# Designing a minibinder against a BrnT family toxin

The target is a bacterial BrnT family toxin.

Target sequence: MEFDWDEGNRHKNLRHGVHDWEIEEAFGGDSSTRPAASHSRFEEERFVIFGRARTSGKYLRIVYTVREIGGHRFIRPISAVEMRQREKRRYRRRQ

Starting binder sequence: SDYARAGRELLAVQRRLIRYSPRVIELSRESRRAIAALERDPRAARRRILDIIEDTLVAARAAGVPLAVFRDANRQFDLIIPVFLDDDE

Modelled complex:
Amino acid sequence: MEFDWDEGNRHKNLRHGVHDWEIEEAFGGDSSTRPAASHSRFEEERFVIFGRARTSGKYLRIVYTVREIGGHRFIRPISAVEMRQREKRRYRRRQ
Amino acid sequence: SDYARAGRELLAVQRRLIRYSPRVIELSRESRRAIAALERDPRAARRRILDIIEDTLVAARAAGVPLAVFRDANRQFDLIIPVFLDDDE
């Protein structure tokens, strides 16, 4: 699984207490993905993934988009926060 | 200064990880260079330090350090990361 990190999104979620490596871990386990609401019709389609960063133990809600670079698709994380209590309970029930 | 204190803590955490991963030795050298640059070029140096912290944690995880050691290093880095964040720069 390949990720698109650049100056626009690298380290952005440290203000939420979430490391970029934790975001990557959340994609590598059991997870669920849904389309996210867009702010406008011309924005890139966004998705929400609920996943766990196994090494730190955090349960993450991550908004991302998919970018095509040189004919290859990459995951581009936009924002990440720890799940709220209700979200975490729902996620854990599906495990 | 906050930079000087946070820089010393960065190096101290890295020192505790060196025995597990030789890559942390090079990252520690890069840390010293970035810390030295904080007054002259703070925006670039802060970003470099955040990159180094991330790389240090990735290297430690890849080296298979004991989970308690890894989590303690991560906790210590979380205490200093805010010094290097700046929403206005």
């Amino acid at each position: 699984m390949e990720f698109d990190w650049d100056e626009g999104n690298r380290h952005k979620n440290l203000r939420h207490g979430v490391h970029d490596w934790e975001i990557e871990e959340a994609f590598g386990g059991d997870s669920s993905t849904r389309p996210a609401a867009s702010h406008s019709r011309f924005e890139e389609e966004r998705f929400v993934i609920f996943g766990r960063a196994r090494t730190s133990g955090k349960y993450l809600r991550i908004v991302y988009t998919v970018r095509e670079i040189g004919g290859h698709r990459f995951i581009r994380p936009i924002s990440a926060v720890e799940m709220r209590q209700r979200e975490k309970r729902r996620y854990r029930r599906r495990q | 200064s906050d930079y000087a204190r946070a820089g010393r803590e960065l190096l101290a955490v890295q020192r505790r990880l060196i025995r597990y991963s030789p890559r942390v030795i090079e990252l520690s050298r890069e840390s010293r260079r970035a810390i030295a640059a904080l007054e002259r070029d703070p925006r670039a140096a802060r970003r470099r330090i955040l990159d180094i912290i991330e790389d240090t944690l990735v290297a430690a995880r890849a080296a298979g350090v004991p989970l308690a050691v890894f989590r303690d290093a991560n906790r210590q880095f979380d205490l200093i990361i805010p010094v290097f964040l700046d929403d206005d720069e």

Nothing here comes from experiment: all structures and binding effects are computational predictions.

Mutant 1. Once R71L is made, the binder is predicted to grip the target about as tightly as the parent sequence does. In binder helix 4, R71 hydrogen-bonds to the backbone of target T55, which leucine only grazes. Contacts also shift elsewhere, and gains such as a salt bridge from binder D55 to target R10 may offset the losses. The parent sequence keeps R71.

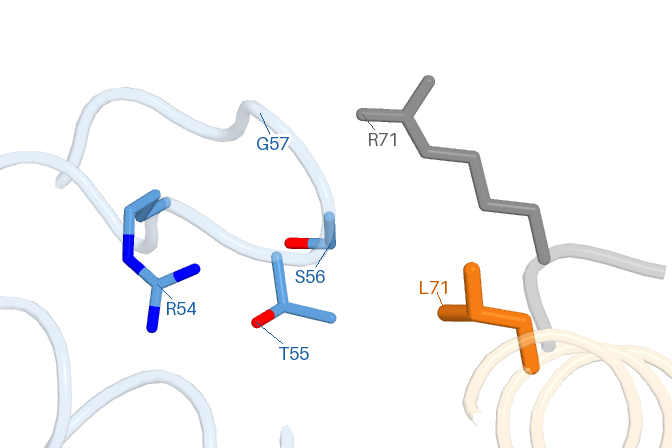
R71L beside target R54, T55, S56 and G57, with the old side chain gray, the new one orange and target residues blue. In every panel, a dashed line is a polar contact in that particular model; the text follows the consensus of the predictions, so the two can differ.

Mutant 2. F70Q makes the binder's predicted binding much worse. F70, also in helix 4, rests against target W21 and T55, whereas the glutamine mutant cannot be placed reliably on the target. A flexible, polar amide is probably a poor substitute for the phenyl ring, so F70 stays.

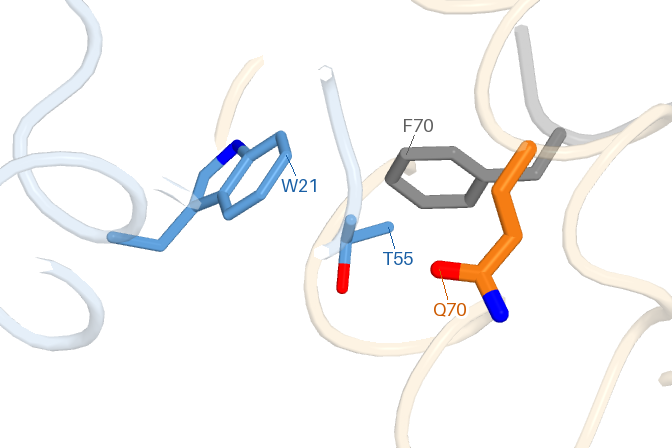
F70Q with target W21 and T55.

Mutant 3. For L57K, computed affinity falls far below that of the parent sequence. L57 in binder helix 3 lies against target W21, and with lysine no dependable binding arrangement emerges. Burying a charge beside the tryptophan is likely costly. Leucine is retained.

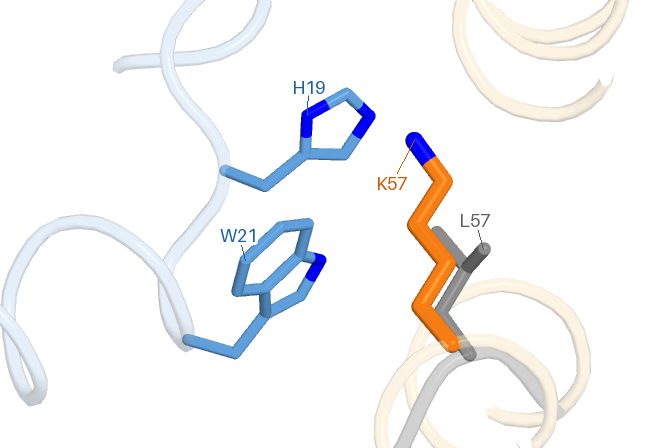
L57K with target H19 and W21.

Mutant 4. With L85W, the binder is expected to hold the target more loosely than the parent sequence does. L85 in binder helix 4 meets L14 on a target helix, but the mutant's position is uncertain. Tryptophan remains hydrophobic, so its bulk or shape may be the difficulty. The mutation is dropped.

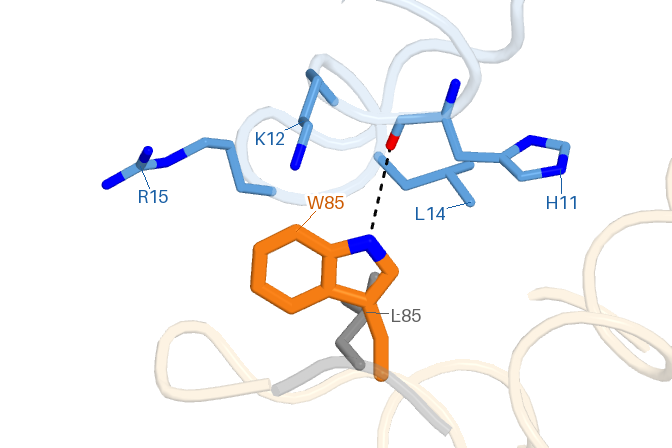
L85W with target H11, K12, L14 and R15.

Mutant 5. E54A makes the binder bind worse in the prediction. From helix 3, E54 hydrogen-bonds to target H19 and the backbone of D20 and W21, although it sits close to the like charge of D20. The alanine mutant has no well-defined placement. Alanine removes the repulsion but may be too small to offer a useful contact in return, and E54 remains.

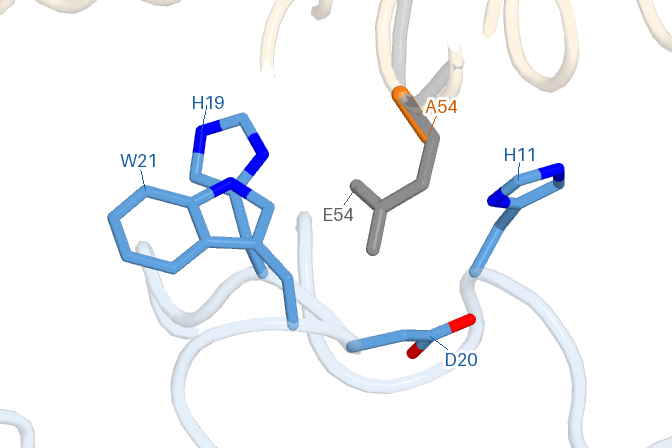
E54A laid onto the earlier design's pose, with target H11, H19, D20 and W21.

Mutant 6. For F70D, predicted affinity drops sharply. The binder gives up the ring that lies on target W21 and T55, and no trustworthy complex results. Together with F70Q, this suggests that the spot needs a nonpolar surface. The parent sequence is unchanged.

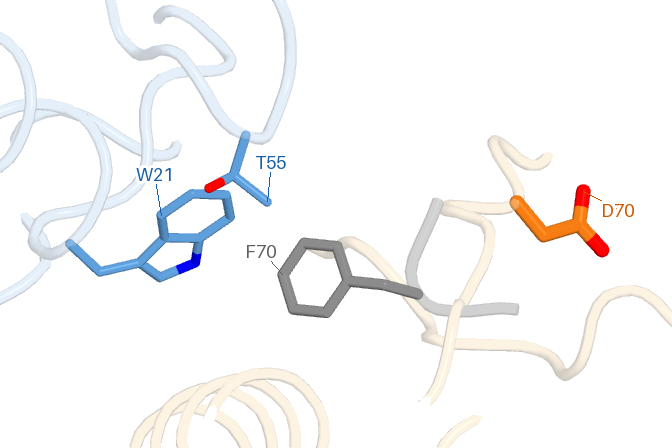
F70D laid onto the earlier design's pose, with target W21 and T55.

Mutant 7. Once I81E is made, the modelled grip is far looser than that of the parent sequence. I81 in binder helix 4 joins L85 against target L14, while the glutamate mutant settles into no clear position. A carboxylate beside leucine would probably shed water without finding a partner. I81 is kept.

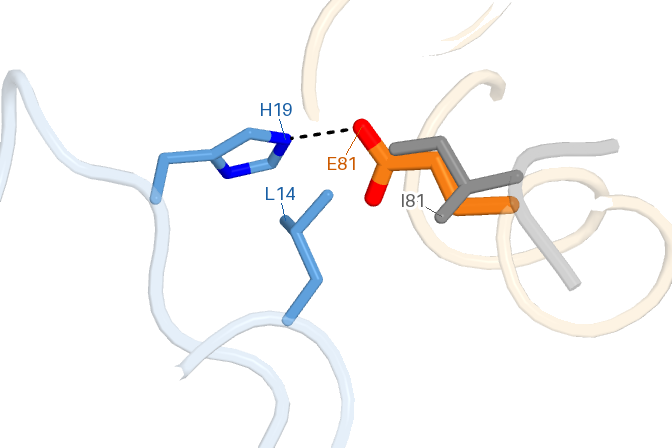
I81E with target L14 and H19.

Mutant 8. L67K is predicted to make the binder bind worse. L67, in helix 4, only brushes target T55, yet the lysine mutant cannot be docked with confidence. So slight a contact does not explain the loss, and the mutation is set aside.

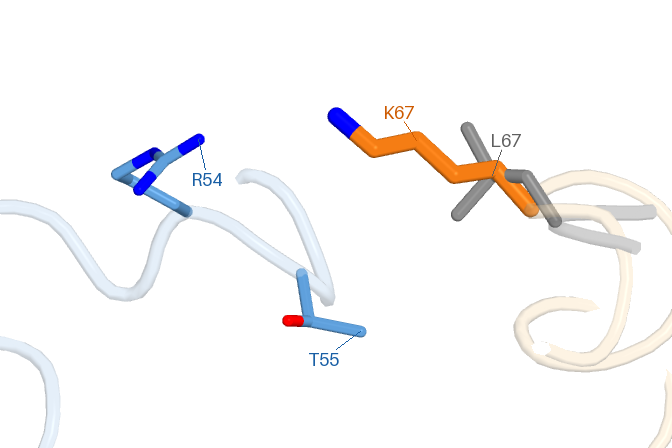
L67K with target R54 and T55.

Mutant 9. For L85Q, computed affinity falls steeply. The binder trades its leucine against target L14 for an amide, leaving the binding geometry unresolved. Since L85W costs less, hydrophobic character seems to matter here, with leucine the best fit of the three. L85 stays.

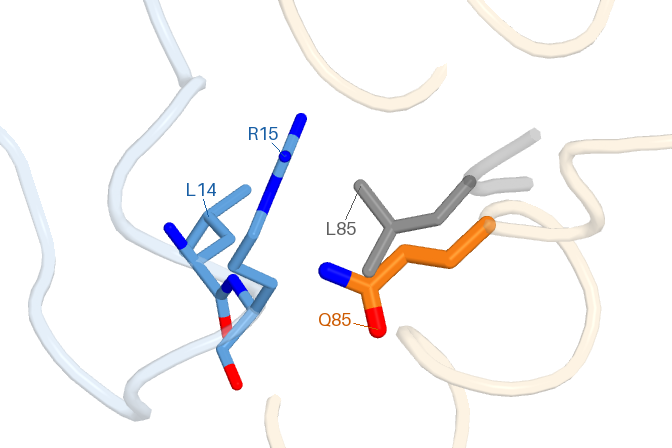
L85Q with target L14 and R15.

Mutant 10. With L50A, the binder is expected to grip far more loosely than the parent sequence does. L50 in binder helix 3 touches target H11 and L14, and the alanine mutant finds no convincing placement. Trimming the side chain to a methyl group plausibly leaves a gap, so L50 is retained.

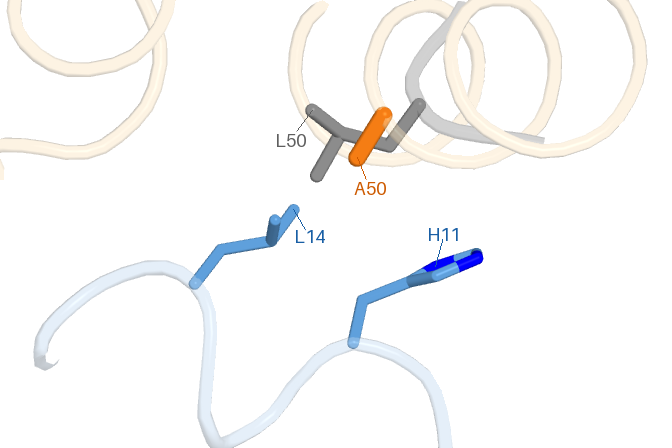
L50A with target H11 and L14.

Mutant 11. I81M makes predicted binding much worse. Isoleucine sits against target L14, but with methionine the complex is poorly defined. Because both charged glutamate and nonpolar methionine fare badly, the binder may need isoleucine's compact, branched shape here. It keeps I81.

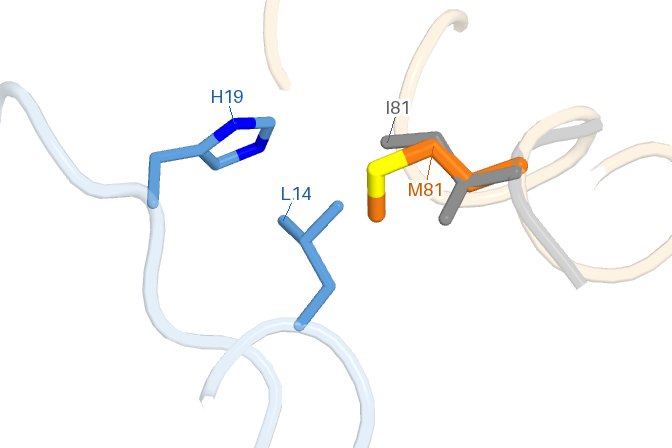
I81M with target L14 and H19.

Mutant 12. For R61K, predicted affinity rises above that of the parent sequence. In binder helix 3, lysine does what arginine does, lying against target W21, E25 and T55 and forming a salt bridge with E25. Binder V58 now reaches W21 too. The slimmer side chain may let the helix settle more closely while preserving the charge pair. This mutant becomes the parent sequence.

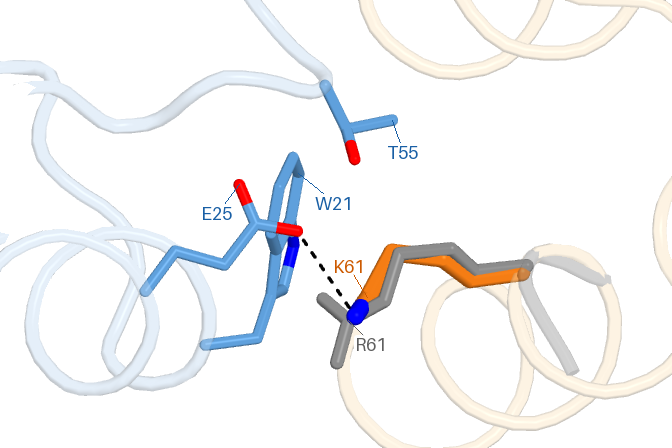
R61K with target W21, E25 and T55.

Mutant 13. Once E54H is made, the binder is predicted to grip much more tightly than the parent sequence does. Glutamate's hydrogen bonds to target H19, D20 and W21 disappear, and histidine instead leans on target H11. Binder L85 also gains contact with target R15. Relief of the repulsion from D20 probably helps, but alanine removes that charge too, so the ring's new contact likely matters. E54H joins R61K in the parent sequence.

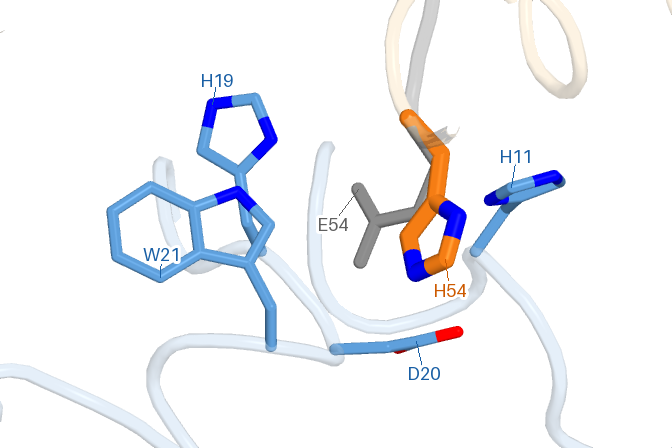
E54H with target H11, H19, D20 and W21.

Mutant 14. F70W makes the binder's computed binding far worse. Tryptophan still covers target W21 and T55, and binder K61 gains a hydrogen bond to T55. However, binder V58 and K61 lose touch with W21, and binder L67 loses the contact it has with T55 in the parent sequence. The larger ring seems to push its neighbours away, so F70 remains.

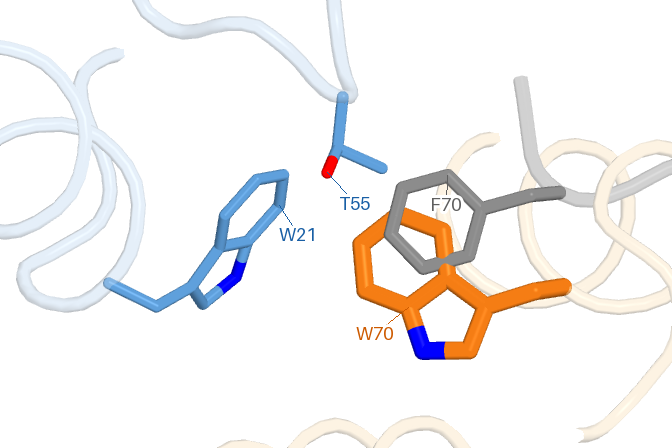
F70W with target W21 and T55.

Mutant 15. For V58F, modelled affinity drops a long way. Valine in binder helix 3 touches only target W21, while phenylalanine reaches D20 and E24 as well. Binder D51 gains a salt bridge to target R10, among other shifts, but binder L50 leaves target L14 and binder K61 leaves target T55. A bulky ring beside two acidic residues may displace the helix. V58 is kept.

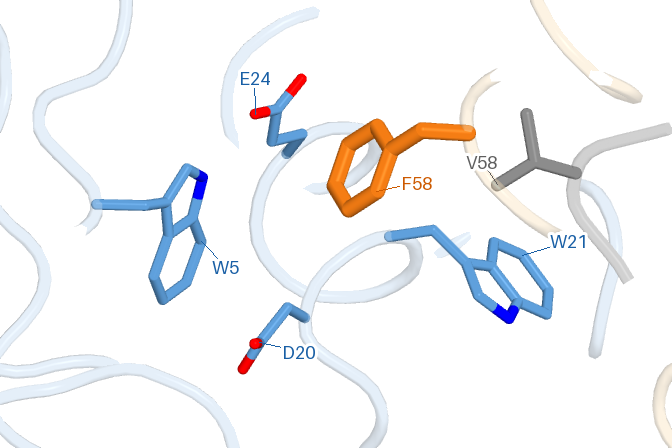
V58F with target W5, D20, W21 and E24.

Mutant 16. With K61F, the expected grip is far looser than that of the parent sequence. The salt bridge to target E25 is gone and the binder adopts a different pose, with F61 against target M1, V66, R73 and I75. Arginine and lysine both support the original arrangement, suggesting that positive charge helps anchor it. K61 stays.

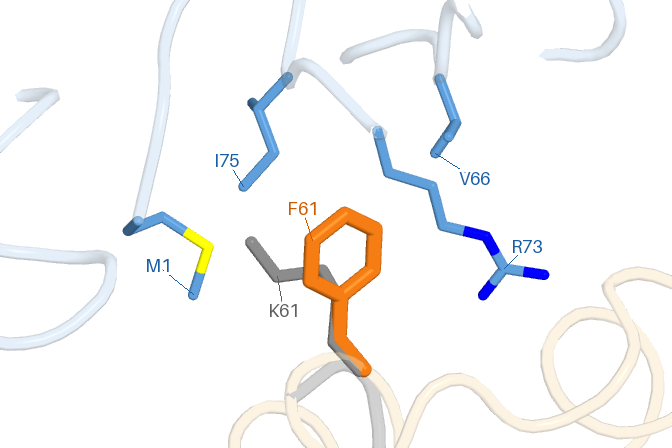
K61F with the old binder laid onto the new pose, beside target M1, V66, R73 and I75.

Mutant 17. N74Q makes the binder bind better in the prediction. In helix 4, asparagine hydrogen-bonds to target H19, whereas glutamine rests against H19 and W21 and hydrogen-bonds to W21 and E22. Its extra methylene probably supplies the reach. Binder L57 gains contact with H19, although binder L50, V58 and D78 lose their links to target L14, W21 and K58, respectively. The mutation is carried forward.

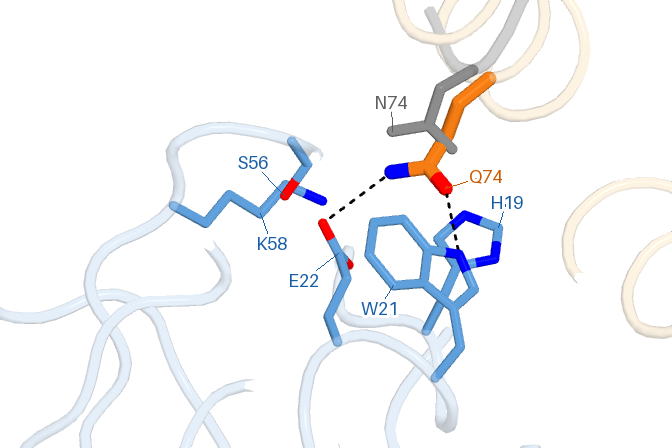
N74Q with target H19, W21, E22, S56 and K58.

The best design overall is E54H/R61K/N74Q, which has a confidently modelled interface and is predicted to bind far better than the starting binder.

Final binder sequence: SDYARAGRELLAVQRRLIRYSPRVIELSRESRRAIAALERDPRAARRRILDIIHDTLVAAKAAGVPLAVFRDAQRQFDLIIPVFLDDDE

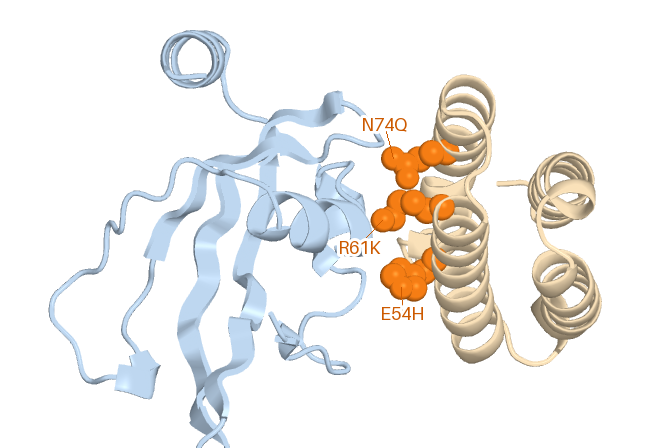
The final complex, with the target pale blue, the binder pale orange and side chains that differ from the start as orange spheres.

The predictions favor a binder whose helices 3 and 4 fit closely around two target patches. At target W21 and T55, they favor leucine at binder position 57, phenylalanine at 70 and a slim, positive lysine at 61 that pairs with target E25. Glutamine at 74 adds hydrogen bonds to target W21 and E22, with a small valine preferred at 58 and leucine at 67. At the second patch, binder L50 and H54 lie against target H11, while binder I81 and L85 cover target L14.

Polar contacts complete the interface: binder R47, D51 and D78 engage target E7, H11 and H19, respectively, though none is tested by mutation. Binder R71 bonds to the target backbone at R54 and T55, but leucine is about as good in the starting design.

The predictions disfavor polar or charged replacements at binder positions 57, 67, 70, 81 and 85, alanine at 50 or 54, and an acidic residue close to target D20. They also disfavor larger rings at 58, 70 and 85, methionine at 81 and phenylalanine in place of the charge at 61. On this target, side-chain shape appears to matter as much as hydrophobicity.